# Reading side-chain swaps at a nanobody interface

The target is a transport-associated domain protein from Planctomycetales.

Target sequence: MASSEAKDIPQQARTALSNSSIHALREVSVELTSEAIVLSGRVATFYHKQLAQEVVRTVLNDYPLVNSIHVEYADSH

Starting nanobody, numbered sequentially along the chain: QVQLQESGGGLVQAGGSLRLSCAASGRTSNILLMGWFRQAPGKEREFVATISWGDGITYYTDSVKGRFTISRDNAKNTVYLQMNSLKPDDTAVYYCAALYVSYGSSGGPVFHEYWGQGTQVTVSS

A model of the two together, with the target as the first chain:
Amino acid sequence: MASSEAKDIPQQARTALSNSSIHALREVSVELTSEAIVLSGRVATFYHKQLAQEVVRTVLNDYPLVNSIHVEYADSH
Amino acid sequence: QVQLQESGGGLVQAGGSLRLSCAASGRTSNILLMGWFRQAPGKEREFVATISWGDGITYYTDSVKGRFTISRDNAKNTVYLQMNSLKPDDTAVYYCAALYVSYGSSGGPVFHEYWGQGTQVTVSS
Repeated sequence: MASSEAKDIPQQARTALSNSSIHALREVSVELTSEAIVLSGRVATFYHKQLAQEVVRTVLNDYPLVNSIHVEYADSH
Repeated sequence: QVQLQESGGGLVQAGGSLRLSCAASGRTSNILLMGWFRQAPGKEREFVATISWGDGITYYTDSVKGRFTISRDNAKNTVYLQMNSLKPDDTAVYYCAALYVSYGSSGGPVFHEYWGQGTQVTVSS
């Protein structure tokens, strides 16, 4: 019974990210390790990296969070 | 909901300084993050600086590091951008943005992004 709630934490984080009106956050990946929720993926700016973190923090009470999202600077495409 | 109002833009000579302000009004207790973006004519909008509302951590795009400083005044729900050593390449419309969270009685958090109307900064050589 307690183990099923630990499995729900990554899904709650994914749901929070997918429910945002900001499409860039839907490309962020969420993994659960033995010690933390880990955010990964690529975003265009530090703003989006911080957005993803703050969104996930709203559903992660005291559970540890590691933000490993890579920031790409926009240049000529 | 939240409204954002920028001010402090204008015309300045290269090497000069400006201070932009962005005041948030409305239901401001749930702001999580604020930041500044800019867009020059014919260019994509680009990130400039951001500040986390809870812990005050800041980030800057590389081209403004050492010249621009983002700060906040929590009592006024206002974010500032101090722009020093301005260059013609800093000419753009500057936009304030905020991440806001709302809570429904039966649902989890809902995240909203708000943008200001923009303020023009023009740096002449």

All structures and binding outcomes here are computed predictions, not measurements.

## F111L

What happens when the binder's CDR3 residue Phe111 becomes leucine?

Prediction: The modelled interaction gets weaker. Phe111 rests against the target's Ser20, Val55 and Thr58, whereas the variant has no reliable placement. Leucine is also hydrophobic but may be too small to span this patch. The starting design remains the baseline, the best design so far.

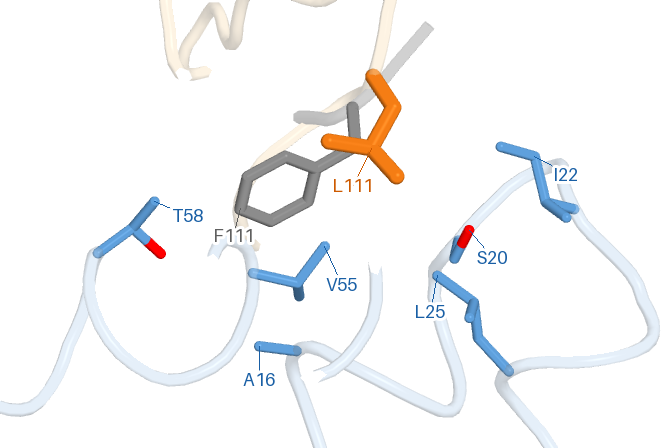
F111L near target Ser20, Val55 and Thr58, with the old side chain gray, the new one orange and target residues blue. Each close-up shows one of several predicted models, with close polar atoms joined by dashes; the text follows the consensus of the predictions, so the two can differ.

## Y59N + A98L + P109I

How does one CDR2 swap fare alongside two in CDR3?

Prediction: This variant is a poorer predicted binder, with an uncertain pose. In the baseline, Tyr59 lies against target Phe46 and Gln50, Ala98 grazes target Tyr47, and Pro109 meets target Val59. Lost aromatic surface, crowding or a loosened loop could each be responsible.

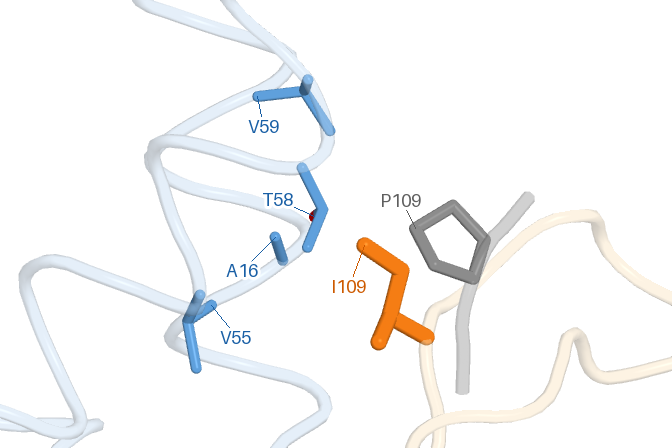
P109I near target Val55, Thr58 and Val59.

## S52T

What does an extra methyl group do in CDR2?

Prediction: It is predicted to strengthen binding. Ser52 hydrogen-bonds to target Glu54, while Thr52 packs against it. The binder's Ile57 loses a backbone hydrogen bond to target Gln50, but the closer packing apparently outweighs that. S52T joins the baseline.

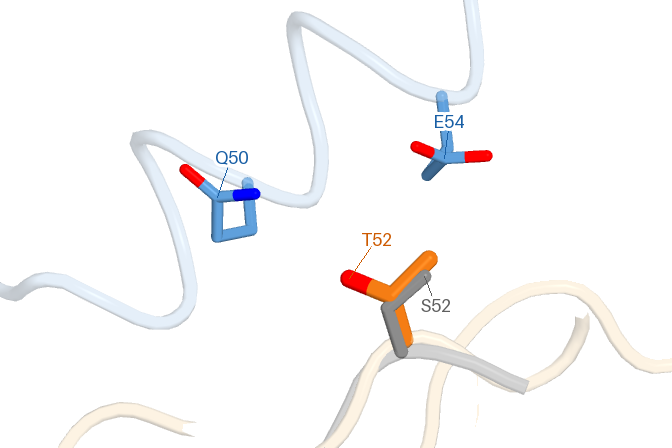
S52T beside target Gln50 and Glu54.

## L32F + L33F + T50A

What if two CDR1 leucines become phenylalanines and CDR2's Thr50 becomes alanine?

Prediction: The modelled interaction gets much weaker. The original residues cover a target helix: Leu32 at Glu54, Leu33 at Tyr47, Gln50 and Leu51, and Thr50 at Tyr47. The variant finds no dependable pose. The rings may be too bulky, though the swaps cannot be judged separately.

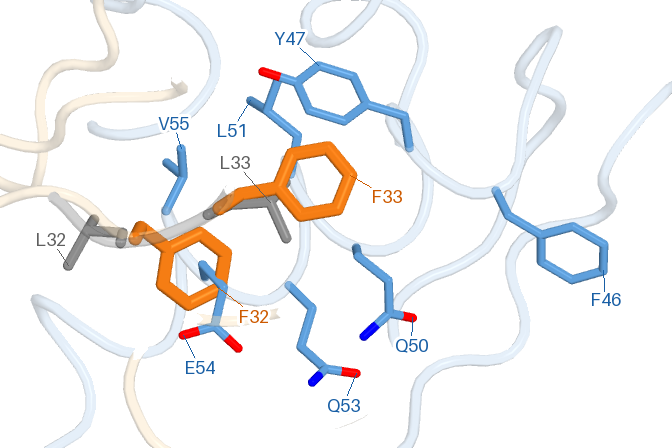
L33F and L32F, laid onto the earlier design's pose, near target Tyr47, Gln50, Leu51 and Glu54.

## F111N

How does a polar amide fare in place of this CDR3 ring?

Prediction: The predicted effect is strongly negative. The packing on target Ser20, Val55 and Thr58 gives way to an unsettled pose. As with leucine, the likely cost is lost ring surface, and asparagine also brings polar groups toward a valine.

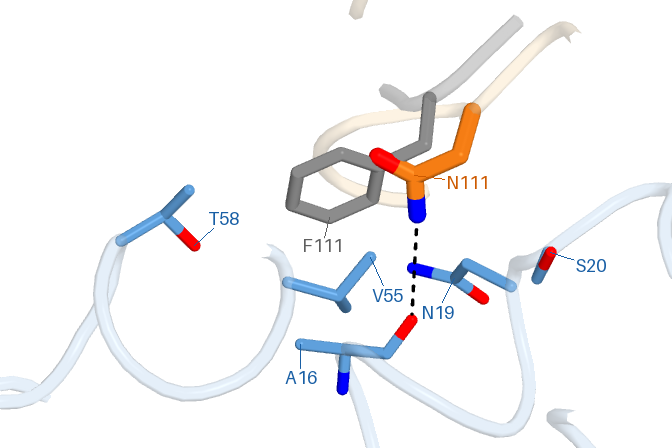
F111N near target Ser20, Val55 and Thr58.

## L33F + Y103F + E113I

What follows from a ring in CDR1 and two less polar residues in CDR3?

Prediction: The result is a far poorer predicted binder that cannot be placed reliably. Baseline Tyr103 only brushes target Thr58, but Glu113 packs against target Ile22 and hydrogen-bonds to target Tyr47, a bond isoleucine's side chain cannot make. Phe33 again falls under suspicion, without being isolated.

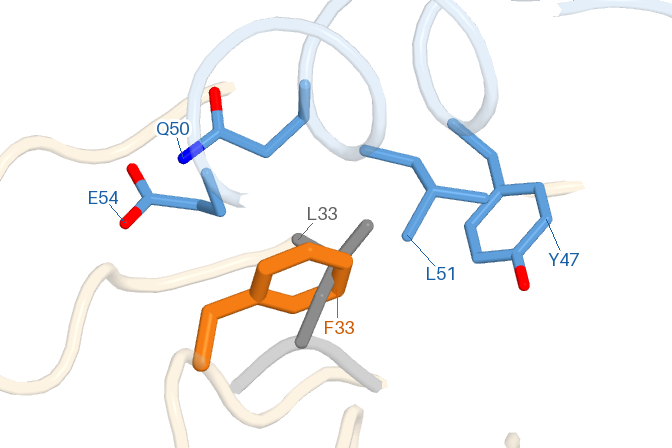
L33F near target Tyr47, Gln50, Leu51 and Glu54.

## D55L

What happens when CDR2 trades an acid for a hydrophobic residue?

Prediction: The swap is predicted to weaken binding sharply. Asp55 forms a salt bridge with target Arg57 in the starting design, though it is only marginally in contact in this baseline. Leu55 keeps no lasting contact, and the binder's Leu32 leaves target Glu54. Charge attraction may matter even at a distance.

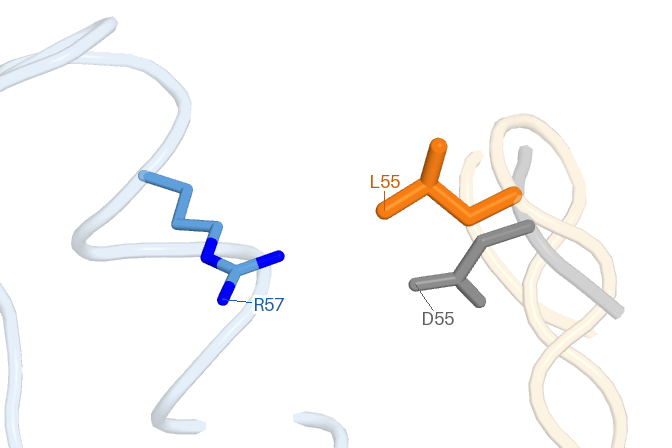
D55L with target Arg57.

## L33V + T52I + W53S

How does a shorter CDR1 residue combine with two CDR2 swaps?

Prediction: The predicted effect is roughly neutral. Val33 keeps target Tyr47 and Leu51 and trades Gln50 for Glu54, while Ile52 reaches both Gln50 and Glu54. Neither Trp53 nor Ser53 holds on to the target. Elsewhere, binder Pro109 gains target Thr58 and binder Ala97 loses target Tyr47. The baseline stands.

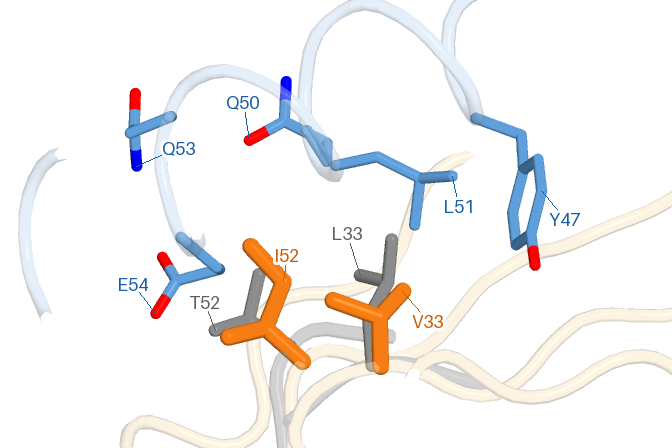
L33V and T52I near target Tyr47, Gln50, Leu51 and Glu54.

## P109T

What if CDR3's proline becomes threonine?

Prediction: The modelled interaction gets weaker. Both residues only skim target Thr58 and Val59 here, so local contacts explain little. Binder Leu32 loses target Glu54, hinting that proline's rigidity helps position the wider interface.

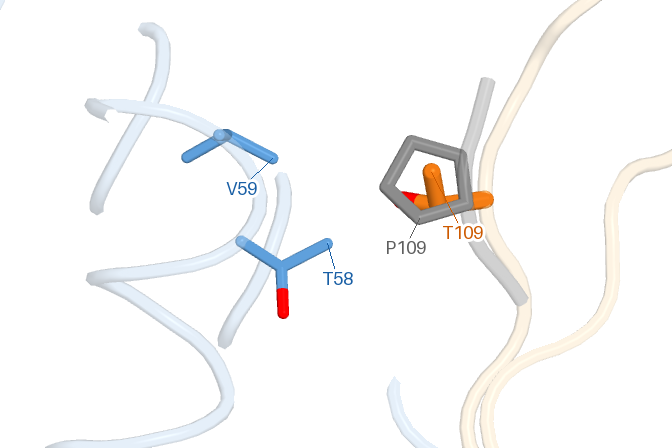
P109T beside target Thr58 and Val59.

## L33V

What does this CDR1 swap do alone?

Prediction: It gives a far better predicted binder. Val33 retains Leu33's contacts with target Tyr47, Gln50 and Leu51 and adds Glu54. Binder Thr50 gains packing on target Phe46 and Gln50, plus a hydrogen bond to the latter. The shorter side chain probably lets the helix settle closer. L33V is carried forward, and its earlier companions, T52I + W53S, evidently cancel its benefit as a pair.

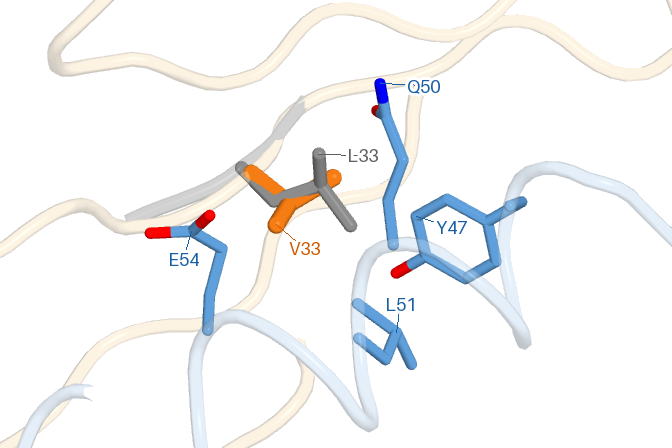
L33V against target Tyr47, Gln50, Leu51 and Glu54.

## V33A

What happens if the same position shrinks further?

Prediction: The predicted effect is strongly negative. Valine touches target Tyr47, Gln50, Leu51 and Glu54, but with alanine no trustworthy pose emerges. The site seems to need an intermediate size, with leucine a little long and alanine too short.

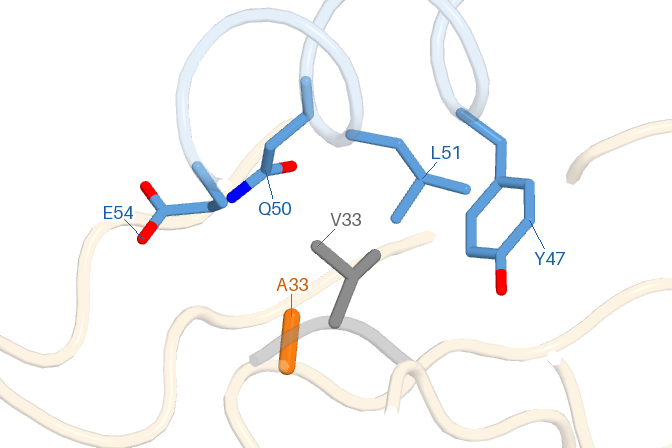
V33A near target Tyr47, Gln50, Leu51 and Glu54.

## G104D

How does a new negative charge in CDR3 fare?

Prediction: The modelled interaction is essentially unchanged. Neither Gly104 nor Asp104 stays in touch with the target, so the charge presumably faces solvent. The swap is not kept.

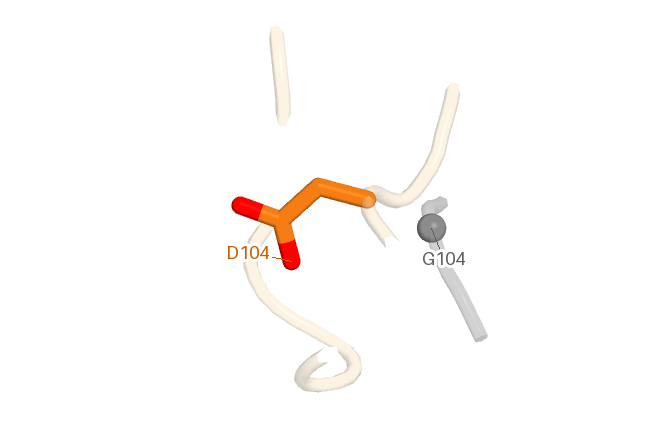
G104D, with no target residue close enough to draw.

## I51T

What if CDR2's Ile51 becomes polar?

Prediction: The variant is about as good a predicted binder as the baseline. Both residues hydrogen-bond to target Gln50 through their backbone, which plausibly makes the side chain less important. Ile51 stays.

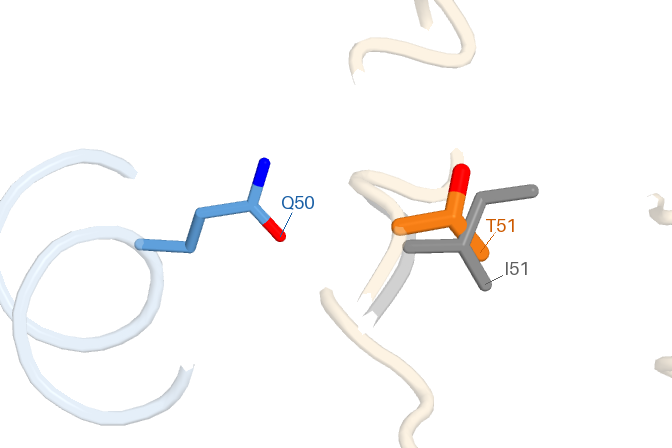
I51T beside target Gln50.

## F111G

What does removing this CDR3 side chain altogether do?

Prediction: It is predicted to weaken binding. Phe111 covers target Ala16, Ser20, Val55 and Thr58, whereas Gly111 makes backbone hydrogen bonds to target Ser20 and Ser21. Binder Leu99 and Val110 pick up target Val55 and Asn19 respectively, while binder Thr52 loses its backbone bond to target Gln50. The new contacts apparently cannot replace the ring.

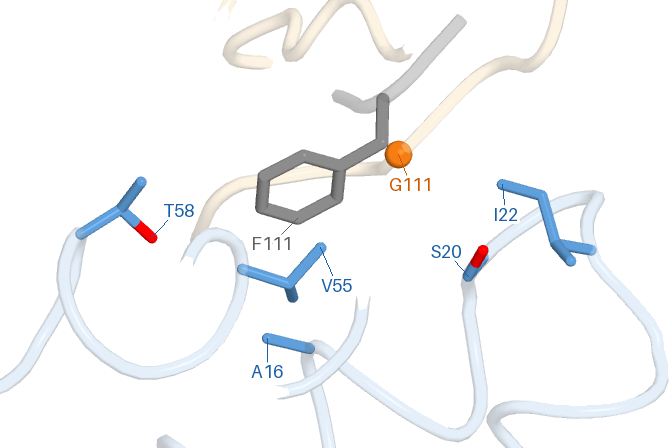
F111G near target Ala16, Ser20, Val55 and Thr58.

## I57T

How does threonine fare at CDR2's other isoleucine?

Prediction: The modelled interaction gets weaker. Ile57's backbone bonds to target Gln50, which Thr57 hardly reaches. Binder residues Ile51 and Thr52 also lose their backbone bonds to Gln50, and Thr52 loses its packing there despite gaining another hydrogen bond. Isoleucine may brace the loop around this glutamine.

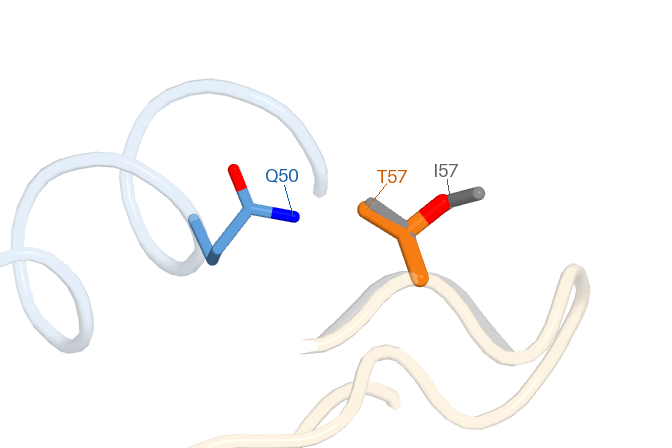
I57T beside target Gln50.

## G35Y + A98F + L99T

What comes of new rings in CDR1 and CDR3, together with a CDR3 threonine?

Prediction: This is a much poorer predicted binder. Gly35 and Ala98 graze target Tyr47; Tyr35 packs against it, but Phe98 has no stable contact. Thr99 keeps Leu99's contact with target Leu51 and adds a hydrogen bond to Tyr47. However, framework Phe37 loses Tyr47, and binder Ile51 and Thr52 lose their backbone bonds to target Gln50. Added bulk may displace established contacts.

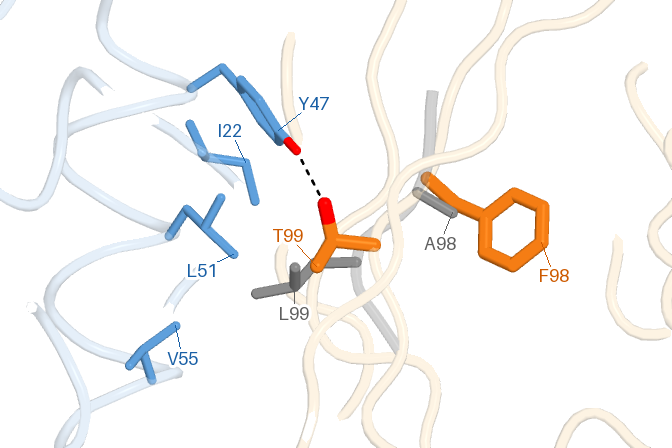
L99T and A98F near target Tyr47 and Leu51.

## Y100D + V101Y + E113Y

What happens with these three swaps, all in CDR3?

Prediction: The predicted effect is positive. Position 100 stays off the target, while Tyr101 reaches target Thr58, which valine did not. Tyr113 gives up glutamate's bond to target Tyr47, keeps Ile22, adds Leu25 and Leu51, and hydrogen-bonds to Ser20. Binder Ala98 gains a backbone bond to Tyr47, and Phe111 shifts from target Ala16 and Ser20 toward Val59. Binder Asp55 also no longer sits close to the like-charged target Glu54.

Broader hydrophobic coverage is a plausible cause, though no single swap can claim the gain. All three enter the baseline.

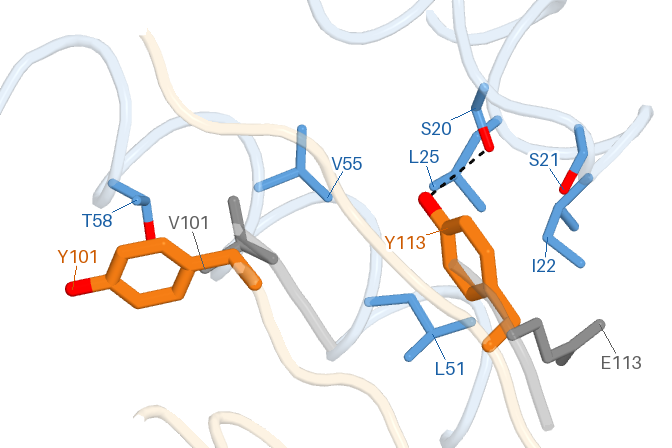
E113Y and V101Y near target Ser20, Ile22, Leu25, Leu51 and Thr58.

## G35Q + L99H + Y101F

How do glutamine in CDR1 and histidine and phenylalanine in CDR3 fare together?

Prediction: They are predicted to weaken binding greatly, leaving the pose unresolved. In the baseline, Gly35 skirts target Tyr47, Leu99 meets target Leu51, and Tyr101 meets target Thr58. Crowding at 35 or polarity at 99 could be responsible, and the lost hydroxyl at 101 cannot be excluded.

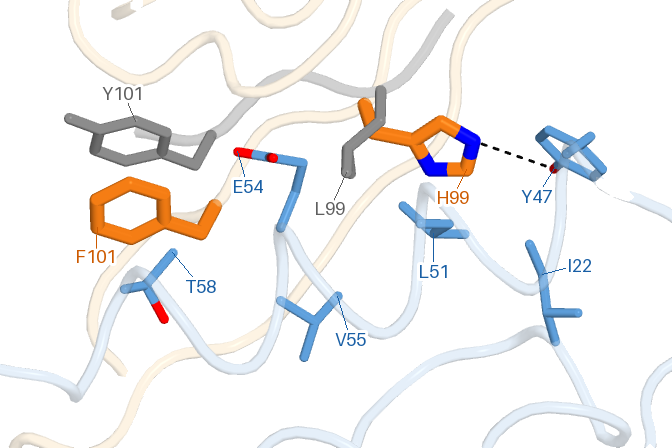
L99H and Y101F near target Tyr47, Leu51 and Thr58.

## What the target wants

The best design carries L33V + S52T + Y100D + V101Y + E113Y and is a far better predicted binder than the start, with a confidently modelled interface.

Final sequence: QVQLQESGGGLVQAGGSLRLSCAASGRTSNILVMGWFRQAPGKEREFVATITWGDGITYYTDSVKGRFTISRDNAKNTVYLQMNSLKPDDTAVYYCAALDYSYGSSGGPVFHYYWGQGTQVTVSS

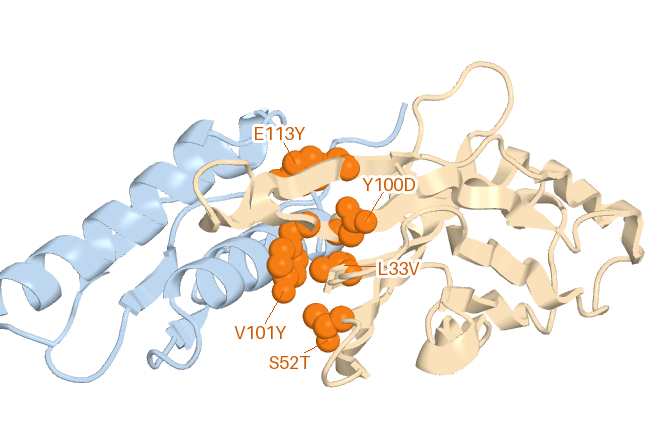
The final complex, with the target pale blue, the binder pale orange and side chains that differ from the start as orange spheres.

The predictions favor a close fit along the target helix bearing Tyr47, Gln50, Leu51 and Glu54. Valine at binder position 33 gives the clearest single gain, and threonine is preferred to serine at 52. Framework Phe37 and Phe47 pack around target Tyr47, while the binder's Thr50, Ile57, Tyr59 and CDR2 backbone hold target Gln50. An acid at binder position 55 complements target Arg57.

In CDR3, the predictions favor phenylalanine at 111 over target Val55, Thr58 and Val59, and proline at 109. Tyrosines at 101 and 113 extend the covered surface, although their support comes from a combined variant.

They disfavor shrinking the binder's Phe111, cutting Val33 to alanine, making Asp55 hydrophobic or replacing Ile57 with threonine. Bulky residues at binder positions 33, 35 and 98 also look risky, on evidence from combined swaps only. Extra hydrogen bonds do not appear to make up for lost packing.